Designing a minibinder against an Ignisphaera DUF2250 protein

The surface our binder covers, on a DUF2250 domain-containing protein from Ignisphaera, is mostly helical. Leucines and aromatic rings make up much of it, with arginines, lysines and glutamates among them.

Target sequence: MVWLSKREVAYLLLLRKVFVDRFNLGEALDILELFGPRRVARKVIKRLVSKGFIRRLGNLDYNIRDLEESLWNLLLDYLSQRLQRNLRSRGIDASVRRDDSGRIVVEVCGDTRILEALFRLNGKLFIVKEVC

Starting binder, 72 residues with four helices: GMSRFEELLEELEKNPFWQEVLRDEDFQTLFMLLLMAIMESNANNEEEERRFIEMIKAFMRDDDEDEEEEEQ

This is the structural model for those sequences.
């Protein structure tokens, strides 16, 4: 499953453009139904909340989170998932997580030099640790 | 800003594995989202806003066609 559909992207950007940072559900649906069915717009908003781009504040009130930070985090999560899948497909016992500074940490039981050579990881965004 | 995204792309382009990731449809969608967000933040006049809306409509038209084919 793609982590964001094209419609989810489109609706997030439309809501951000019209409402900037906060919206009422009814008003949002009125805008979005110009671009598709109202039921679809409601489902898309729900998915954007679950994916962390929008936060529900109350009954009908929503907050649009900072787009750049949300995109950065989702991008890094995506890269982490792709790396972990590739490592698993190669039979490499490793875990991929994020540290407090936001870097991608790869923990492996085995020779880290193979990972560094294969993926050319550096210390700016990636950290490779041996954990045995 | 854009500088940390540009730095990331530069690092990923240097590695064959990440180059394959850069060609992935899911990643391309994310990159398109980034470009559209930049256009939205820079669109402060009527002409630029109209271009942004047209881009959104074109983007969704492509998605609607895929969704209809899968459901039928």
């Amino acid at each position: 499953m793609v982590w964001l559909s094209k419609r989810e992207v489109a609706y997030l950007l439309l809501l951000r453009k019209v409402f900037v940072d906060r919206f009422n559900l009814g008003e949002a649906l009125d805008i979005l139904e110009l671009f598709g069915p109202r039921r679809v717009a409601r489902k898309v908003i729900k998915r954007l909340v679950s994916k962390g781009f929008i936060r529900r504040l109350g009954n009908l009130d929503y907050n649009i989170r900072d787009l750049e930070e949300s995109l950065w985090n989702l991008l890094l999560d995506y890269l982490s998932q792709r790396l972990q899948r590739n490592l698993r497909s190669r039979g490499i016992d490793a875990s991929v997580r994020r540290d407090d500074s936001g870097r991608i940490v790869v923990e492996v039981c085995g020779d880290t030099r193979i990972l560094e050579a294969l993926f050319r990881l550096n210390g700016k965004l990636f950290i490779v640790k041996e954990v045995c | 800003g854009m500088s940390r995204f540009e730095e990331l792309l530069e690092e990923l382009e240097k590695n064959p594995f990440w180059q394959e990731v850069l060609r992935d449809e899911d990643f391309q969608t994310l990159f398109m989202l980034l470009l559209m967000a930049i256009m939205e933040s820079n669109a402060n006049n009527e002409e630029e806003e109209r271009r942004f809306i047209e881009m959104i409509k074109a983007f969704m038209r492509d998605d609607d066609e895929d969704e209809e084919e899968e459901e039928q």

Every structure and outcome here is a model's prediction, and experiments might show something different. Each step mutates the binder and is compared with the current lead, the best design so far.

Step 1. Q: If we introduce D26K, should we expect the binder to improve? A: No, expect no meaningful change. In helix 3, the aspartate lies against target V2 and Y78, and the lysine against target W3 and Y78. Neither forms a salt bridge, which may be why this design tolerates the charge reversal. We keep the starting binder.

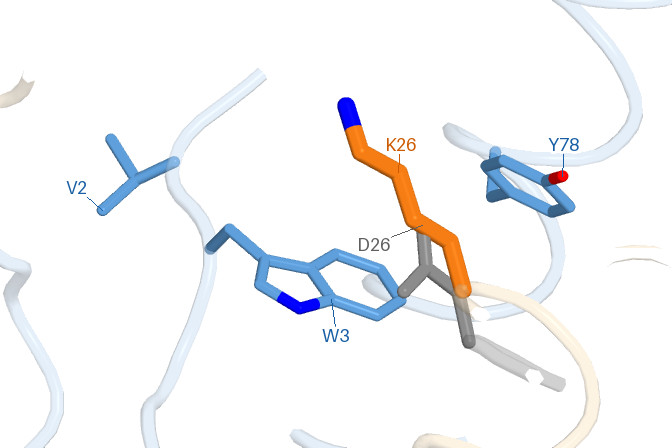
D26K beside target V2, W3 and Y78, with the old side chain gray, the new one orange and target residues blue. Each close-up shows one of several predicted models, with close polar atoms joined by dashes; the text follows the consensus of the predictions, so the two can differ.

Step 2. Q: What is your view: does F27L make the binder stick better? A: No, predicted binding stays roughly where it was. The smaller side chain in helix 3 keeps target Y78 and gives up L75, while binder D26 picks up target W3. The ring seems dispensable, but the mutation is not kept.

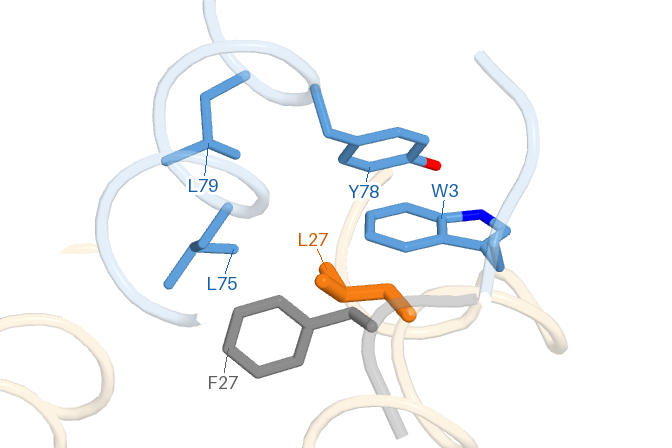
F27L with target W3, L75, Y78 and L79.

Step 3. Q: How would you tag G1R+F59W: better, worse or tie? A: A predicted tie. At the binder's N-terminus, glycine and arginine alike only graze target E68. In helix 4, tryptophan meets target K6 and V9 just as phenylalanine does. The added bulk finds no new partners, and the starting binder remains the current lead.

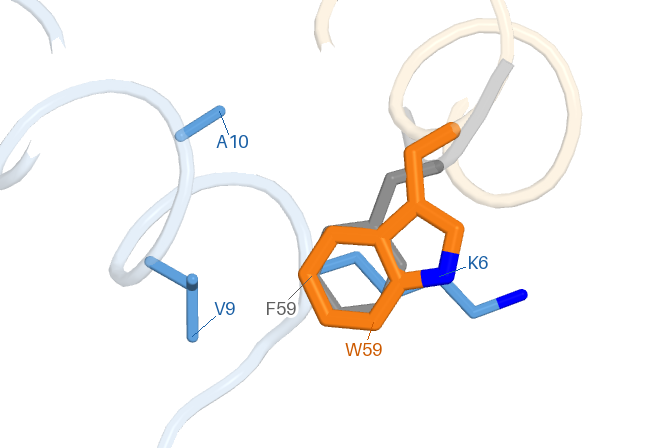
F59W with target K6, V9 and A10.

Step 4. Q: Should D24Q be considered a gain-of-binding variant? A: Yes, it is predicted to gain binding. The aspartate in helix 3 makes a hydrogen bond to target Y78 and a salt bridge to R82, whereas glutamine has no lasting target contact, so the local picture does not explain the gain. Shifts elsewhere may contribute: binder L12 reaches target L121 and binder N15 bonds to the backbone of target R120, though binder F27 loses target L75. We carry D24Q forward.

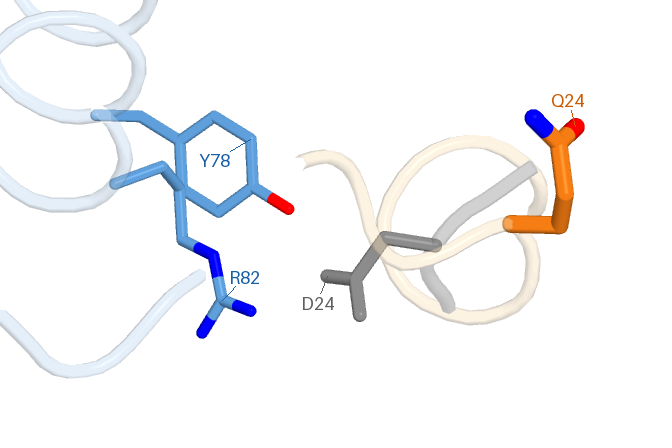
D24Q with target Y78 and R82.

Step 5. Q: How would you rate L33F as a modification? A: Beneficial, by prediction. Leucine in helix 3 touches target V9, L13 and L71. Phenylalanine keeps these and also reaches target L4, F53 and L67, so the ring probably fills a hydrophobic pocket that leucine leaves partly empty. L33F joins D24Q in the current lead.

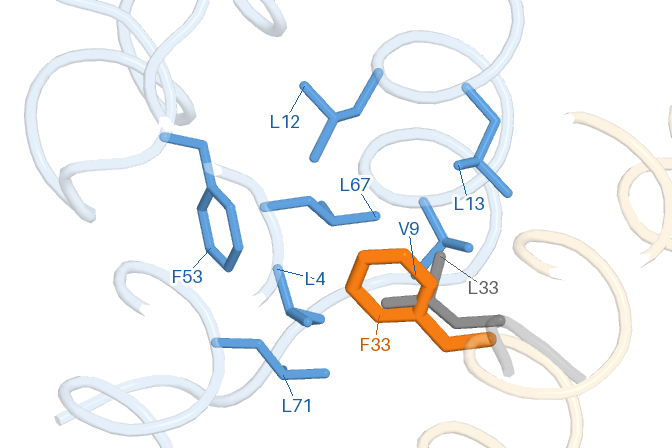
L33F among target L4, V9, L12, L13, F53, L67 and L71.

Step 6. Q: After F17Y, does the binder hold the target more or less avidly? A: Far less avidly, the model predicts. In helix 2, phenylalanine nestles among target L83, N86, L118 and F119. Tyrosine gains a hydrogen bond to the backbone of target R82 but loses L83 and L118. Next door, binder W18 loses target L121 and its bond to the F119 backbone. Accommodating the hydroxyl seems to disturb both rings, and we keep F17.

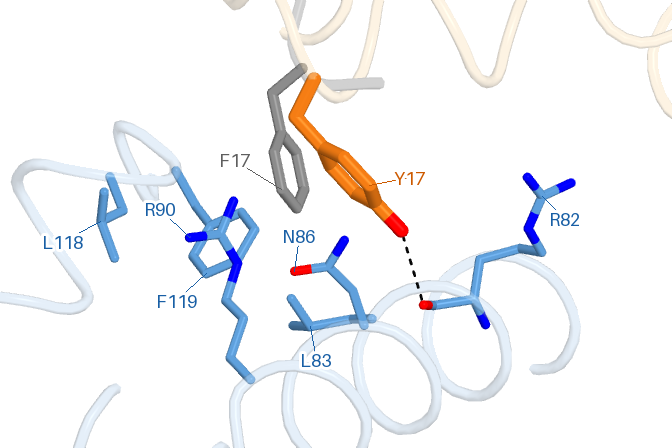
F17Y with target R82, L83, N86, R90, L118 and F119.

Step 7. Q: If we introduce N15F, should we expect an improvement? A: No, expect a large decline. In the current lead, this asparagine in the loop after helix 1 only brushes target residues L118 to L121. Phenylalanine settles against target F119 and R120, but binder L12 and W18 lose target L121, and binder F17 loses target L118. The ring plausibly makes its contacts at its neighbours' expense. N15 stays.

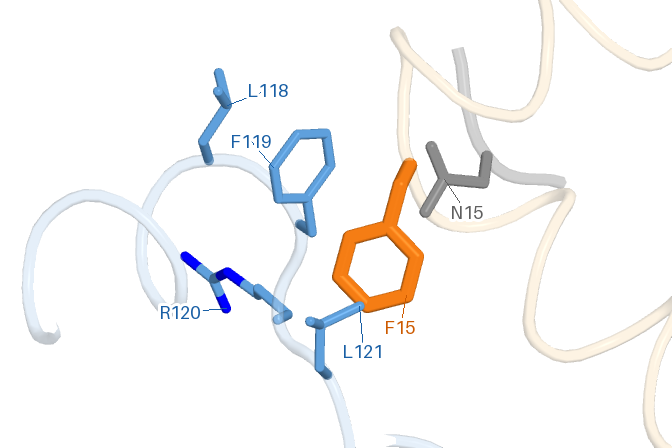
N15F beside target L118, F119, R120 and L121.

Step 8. Q: Would you say R4E makes the binder stick better? A: No, predicted binding gets worse. Arginine in helix 1 forms salt bridges with target E68 and E69 and rests on W72. Glutamate keeps only the tryptophan contact. Losing the bridges and bringing a negative charge to an acidic patch is the likely cost, so we retain R4.

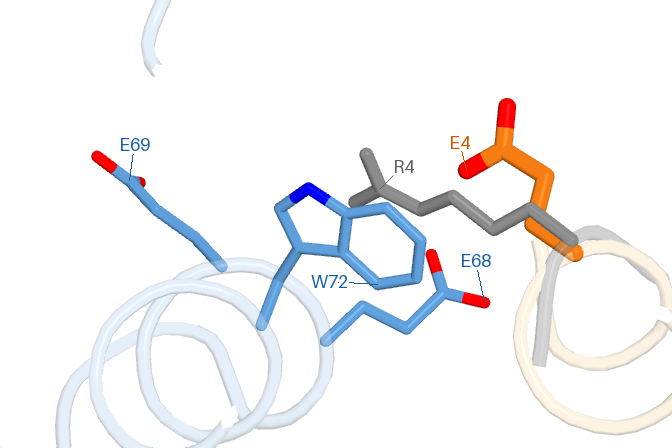
R4E with target E68, E69 and W72.

Step 9. Q: Is F5L+L8I better, worse or a tie? A: Better, as modelled. Both mutations sit in helix 1. At position 5, leucine keeps target E68, L71 and W72 but lets go of L75. At position 8, isoleucine keeps target W72 and L75 and adds L121 and L125. Binder M2 also gains target L67 and E68. The helix may seat more snugly, though this step cannot divide the credit. Both mutations enter the current lead.

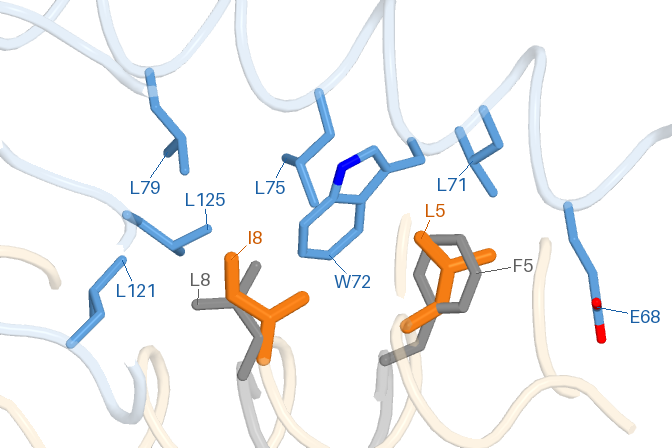
F5L+L8I with target E68, L71, W72, L75, L79, L121 and L125.

Step 10. Q: Does L5F+V21I count as a gain-of-binding variant? A: No, it is predicted to lose a great deal of binding. The restored phenylalanine regains target L75, but binder M2 loses target L67 and binder I8 loses target L121. In helix 2, isoleucine keeps valine's contacts with target R82 and N86. The visible losses lie around helix 1, yet either mutation could contribute. Neither is kept.

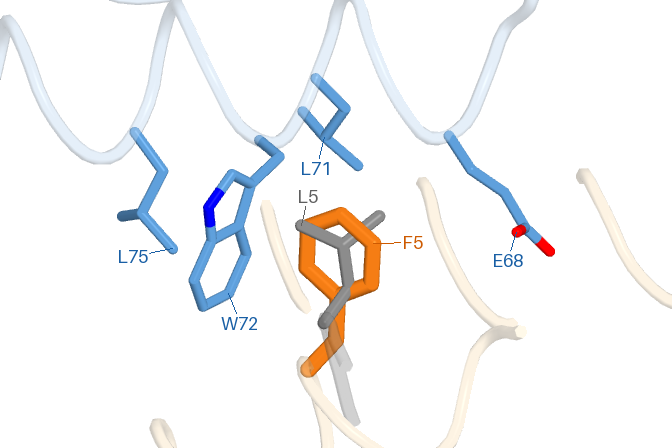
L5F with target E68, L71, W72 and L75.

Step 11. Q: How do you rate V21I+F59M? A: Harmful, by prediction. Isoleucine still touches target R82 and N86, but the backbone hydrogen bond from position 21 to R82 is gone. In helix 4, methionine keeps target K6 and loses V9, while binder F52 loses target K17. We cannot tell which mutation matters more, and the current lead stands.

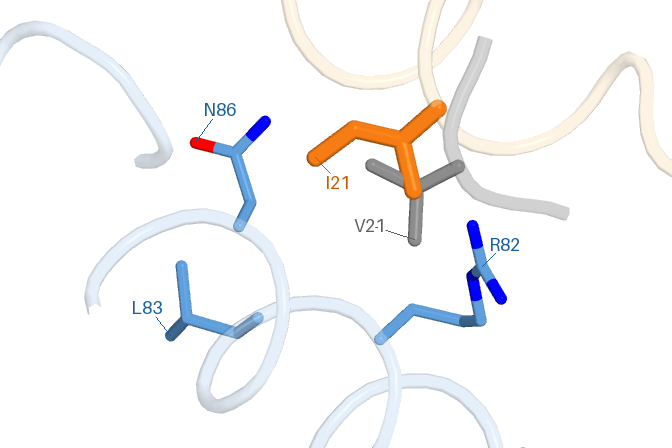
V21I with target R82, L83 and N86.

Step 12. Q: After D26K, now made in the current lead, is binding more or less avid? A: Far less avid, the model says. By now the aspartate lies against target W3 and Y78, with a backbone hydrogen bond to the first and a side-chain hydrogen bond to the second. Lysine merely touches W3, and binder I8 loses target L75 and L121. The contrast with step 1 probably arises because the aspartate now has bonds to lose. We keep D26.

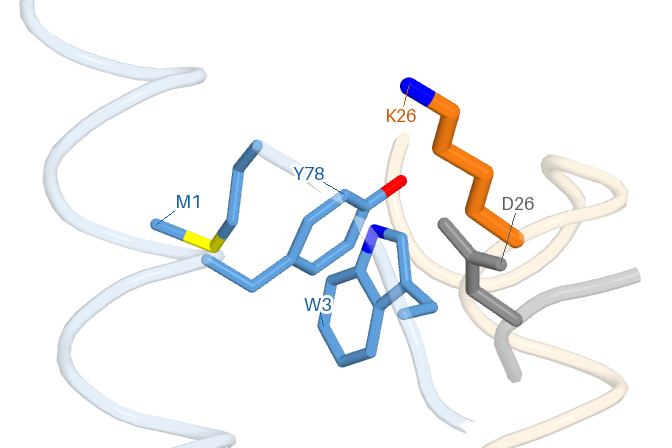
D26K with target M1, W3 and Y78.

Step 13. Q: Should we expect M60I to improve the binder? A: No, expect a steep decline. Methionine in helix 4 spans target R7, A10, Y11 and F35, and isoleucine no longer reaches R7. Far away, binder N15 and V21 lose their hydrogen bonds to target R120 and R82. A shorter, branched side chain may fit poorly enough to shift the whole binder. M60 stays.

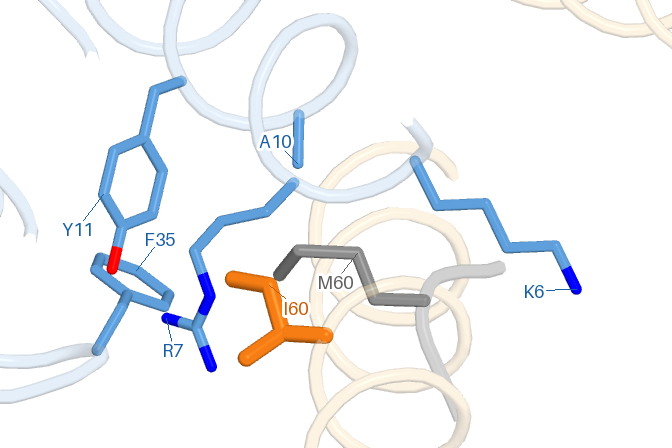
M60I with target K6, R7, A10, Y11 and F35.

Step 14. Q: In your view, does R4E+E40A make the binder stick better? A: No, computed binding is much worse. Position 4 loses its salt bridge to target E69. In helix 3, alanine gives up glutamate's salt bridge to target R16 and its packing against R16 and K17, leaving only a backbone hydrogen bond to K17. Losing charge pairs at separate sites probably compounds the damage, though E40A is not tested alone. We keep neither.

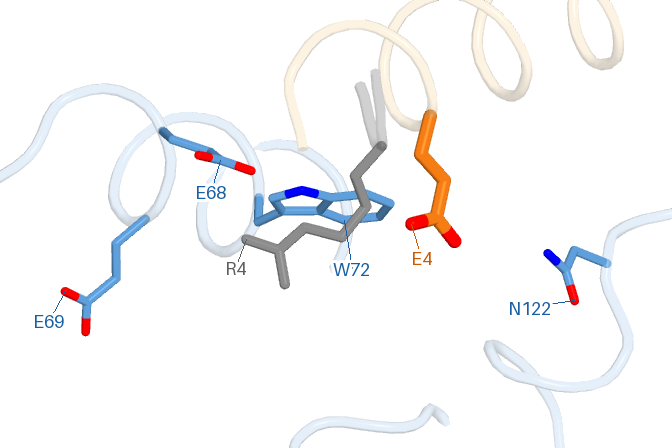
R4E with target E68, E69, W72 and N122.

Step 15. Q: Which tag fits R4E+L5F: better, worse or tie? A: Worse, by a wide predicted margin. The salt bridge to target E69 goes again, and position 5 trades target E68 for L75. Binder I8 loses target L75 and L121, and binder R23 comes close to the like-charged target R82. Helix 1 appears to suffer in both charge pairing and fit, and the current lead is unchanged.

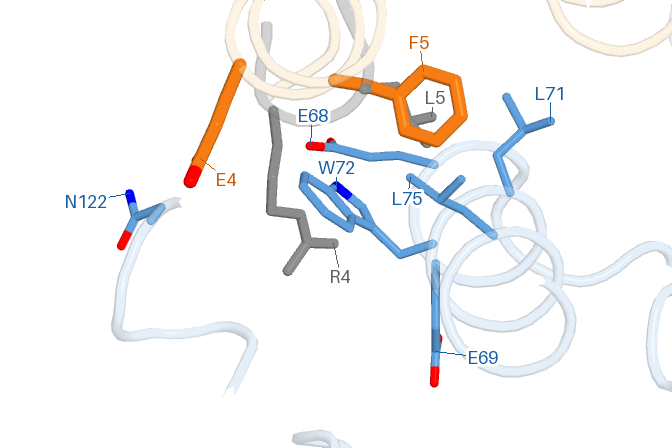
R4E+L5F with target E68, E69, L71, W72, L75 and N122.

Step 16. Q: Is L5F on its own a gain-of-binding variant? A: No, it is predicted to lose binding. Phenylalanine adds target L75 to leucine's contacts, while binder M2 loses target L67. Leucine is thus favored, at least alongside I8, perhaps because it lets the binder's N-terminus settle. The drop is smaller than in steps 10 and 15, suggesting that V21I and R4E each add a cost there. L5 stays.

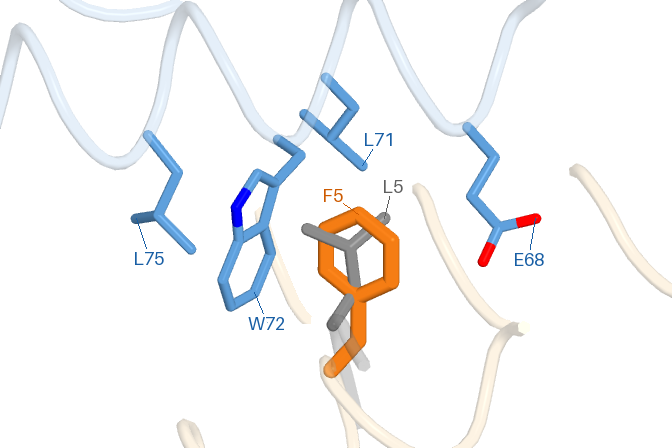
L5F beside target E68, L71, W72 and L75.

Step 17. Q: What rating would you give L5F+A37Y? A: Very harmful, by prediction. Position 5 keeps the same partners. In helix 3, alanine scarcely reaches target L13 and L67, whereas tyrosine presses against both, plus target E68 and L71. Binder M2 loses target L67, and binder I8 loses target L121. Since the drop exceeds that for L5F alone, tyrosine may be crowding the interface. Neither mutation is kept.

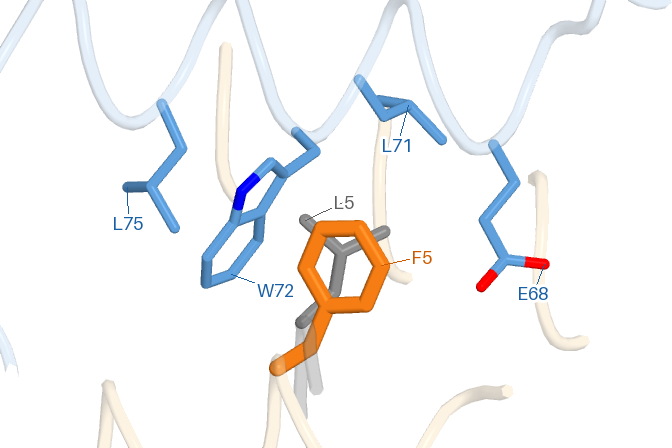
L5F shown with target E68, L71, W72 and L75.

The best design overall is the lead from step 9, carrying F5L+L8I+D24Q+L33F. It is predicted to bind far better than the start, and its interface is modelled with confidence.

Final sequence: GMSRLEEILEELEKNPFWQEVLRQEDFQTLFMFLLMAIMESNANNEEEERRFIEMIKAFMRDDDEDEEEEEQ

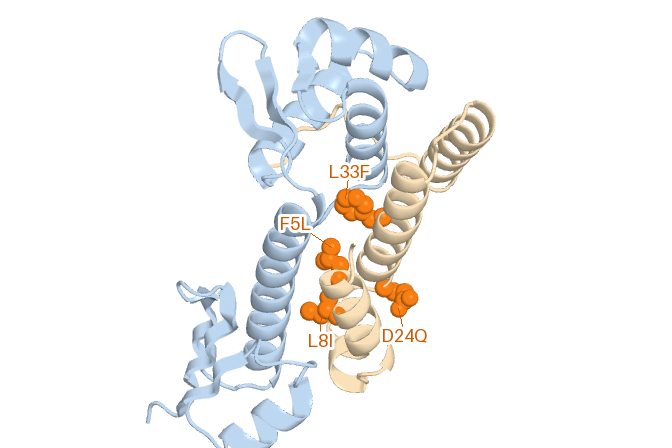
The final complex, with the target pale blue, the binder pale orange and side chains that differ from the start as orange spheres.

So what does this target want from a binder? The predictions favor hydrophobic side chains sized to their sites: phenylalanine at binder position 33 for the pocket around target V9, F53 and L71, and leucine at 5 paired with isoleucine at 8 around target W72. They favor keeping binder F17, beside W18, against target L83 and F119, and a flexible methionine at 60 against target Y11 and F35.

Among polar residues, they favor arginine at binder position 4 facing target E69, a small asparagine at 15, and aspartate at 26 where it bonds to target Y78. Glutamate at 40, opposite target R16, probably helps too. Glutamine is preferred to aspartate at 24, for reasons the contacts leave unclear.

They disfavor a negative charge at binder position 4, a hydroxyl on the ring at 17, bulky rings at 5, 15 and probably 37, and perhaps isoleucine at 21. Extra bulk appears worthwhile where it fills a pocket, and best avoided where it costs neighbouring residues their contacts.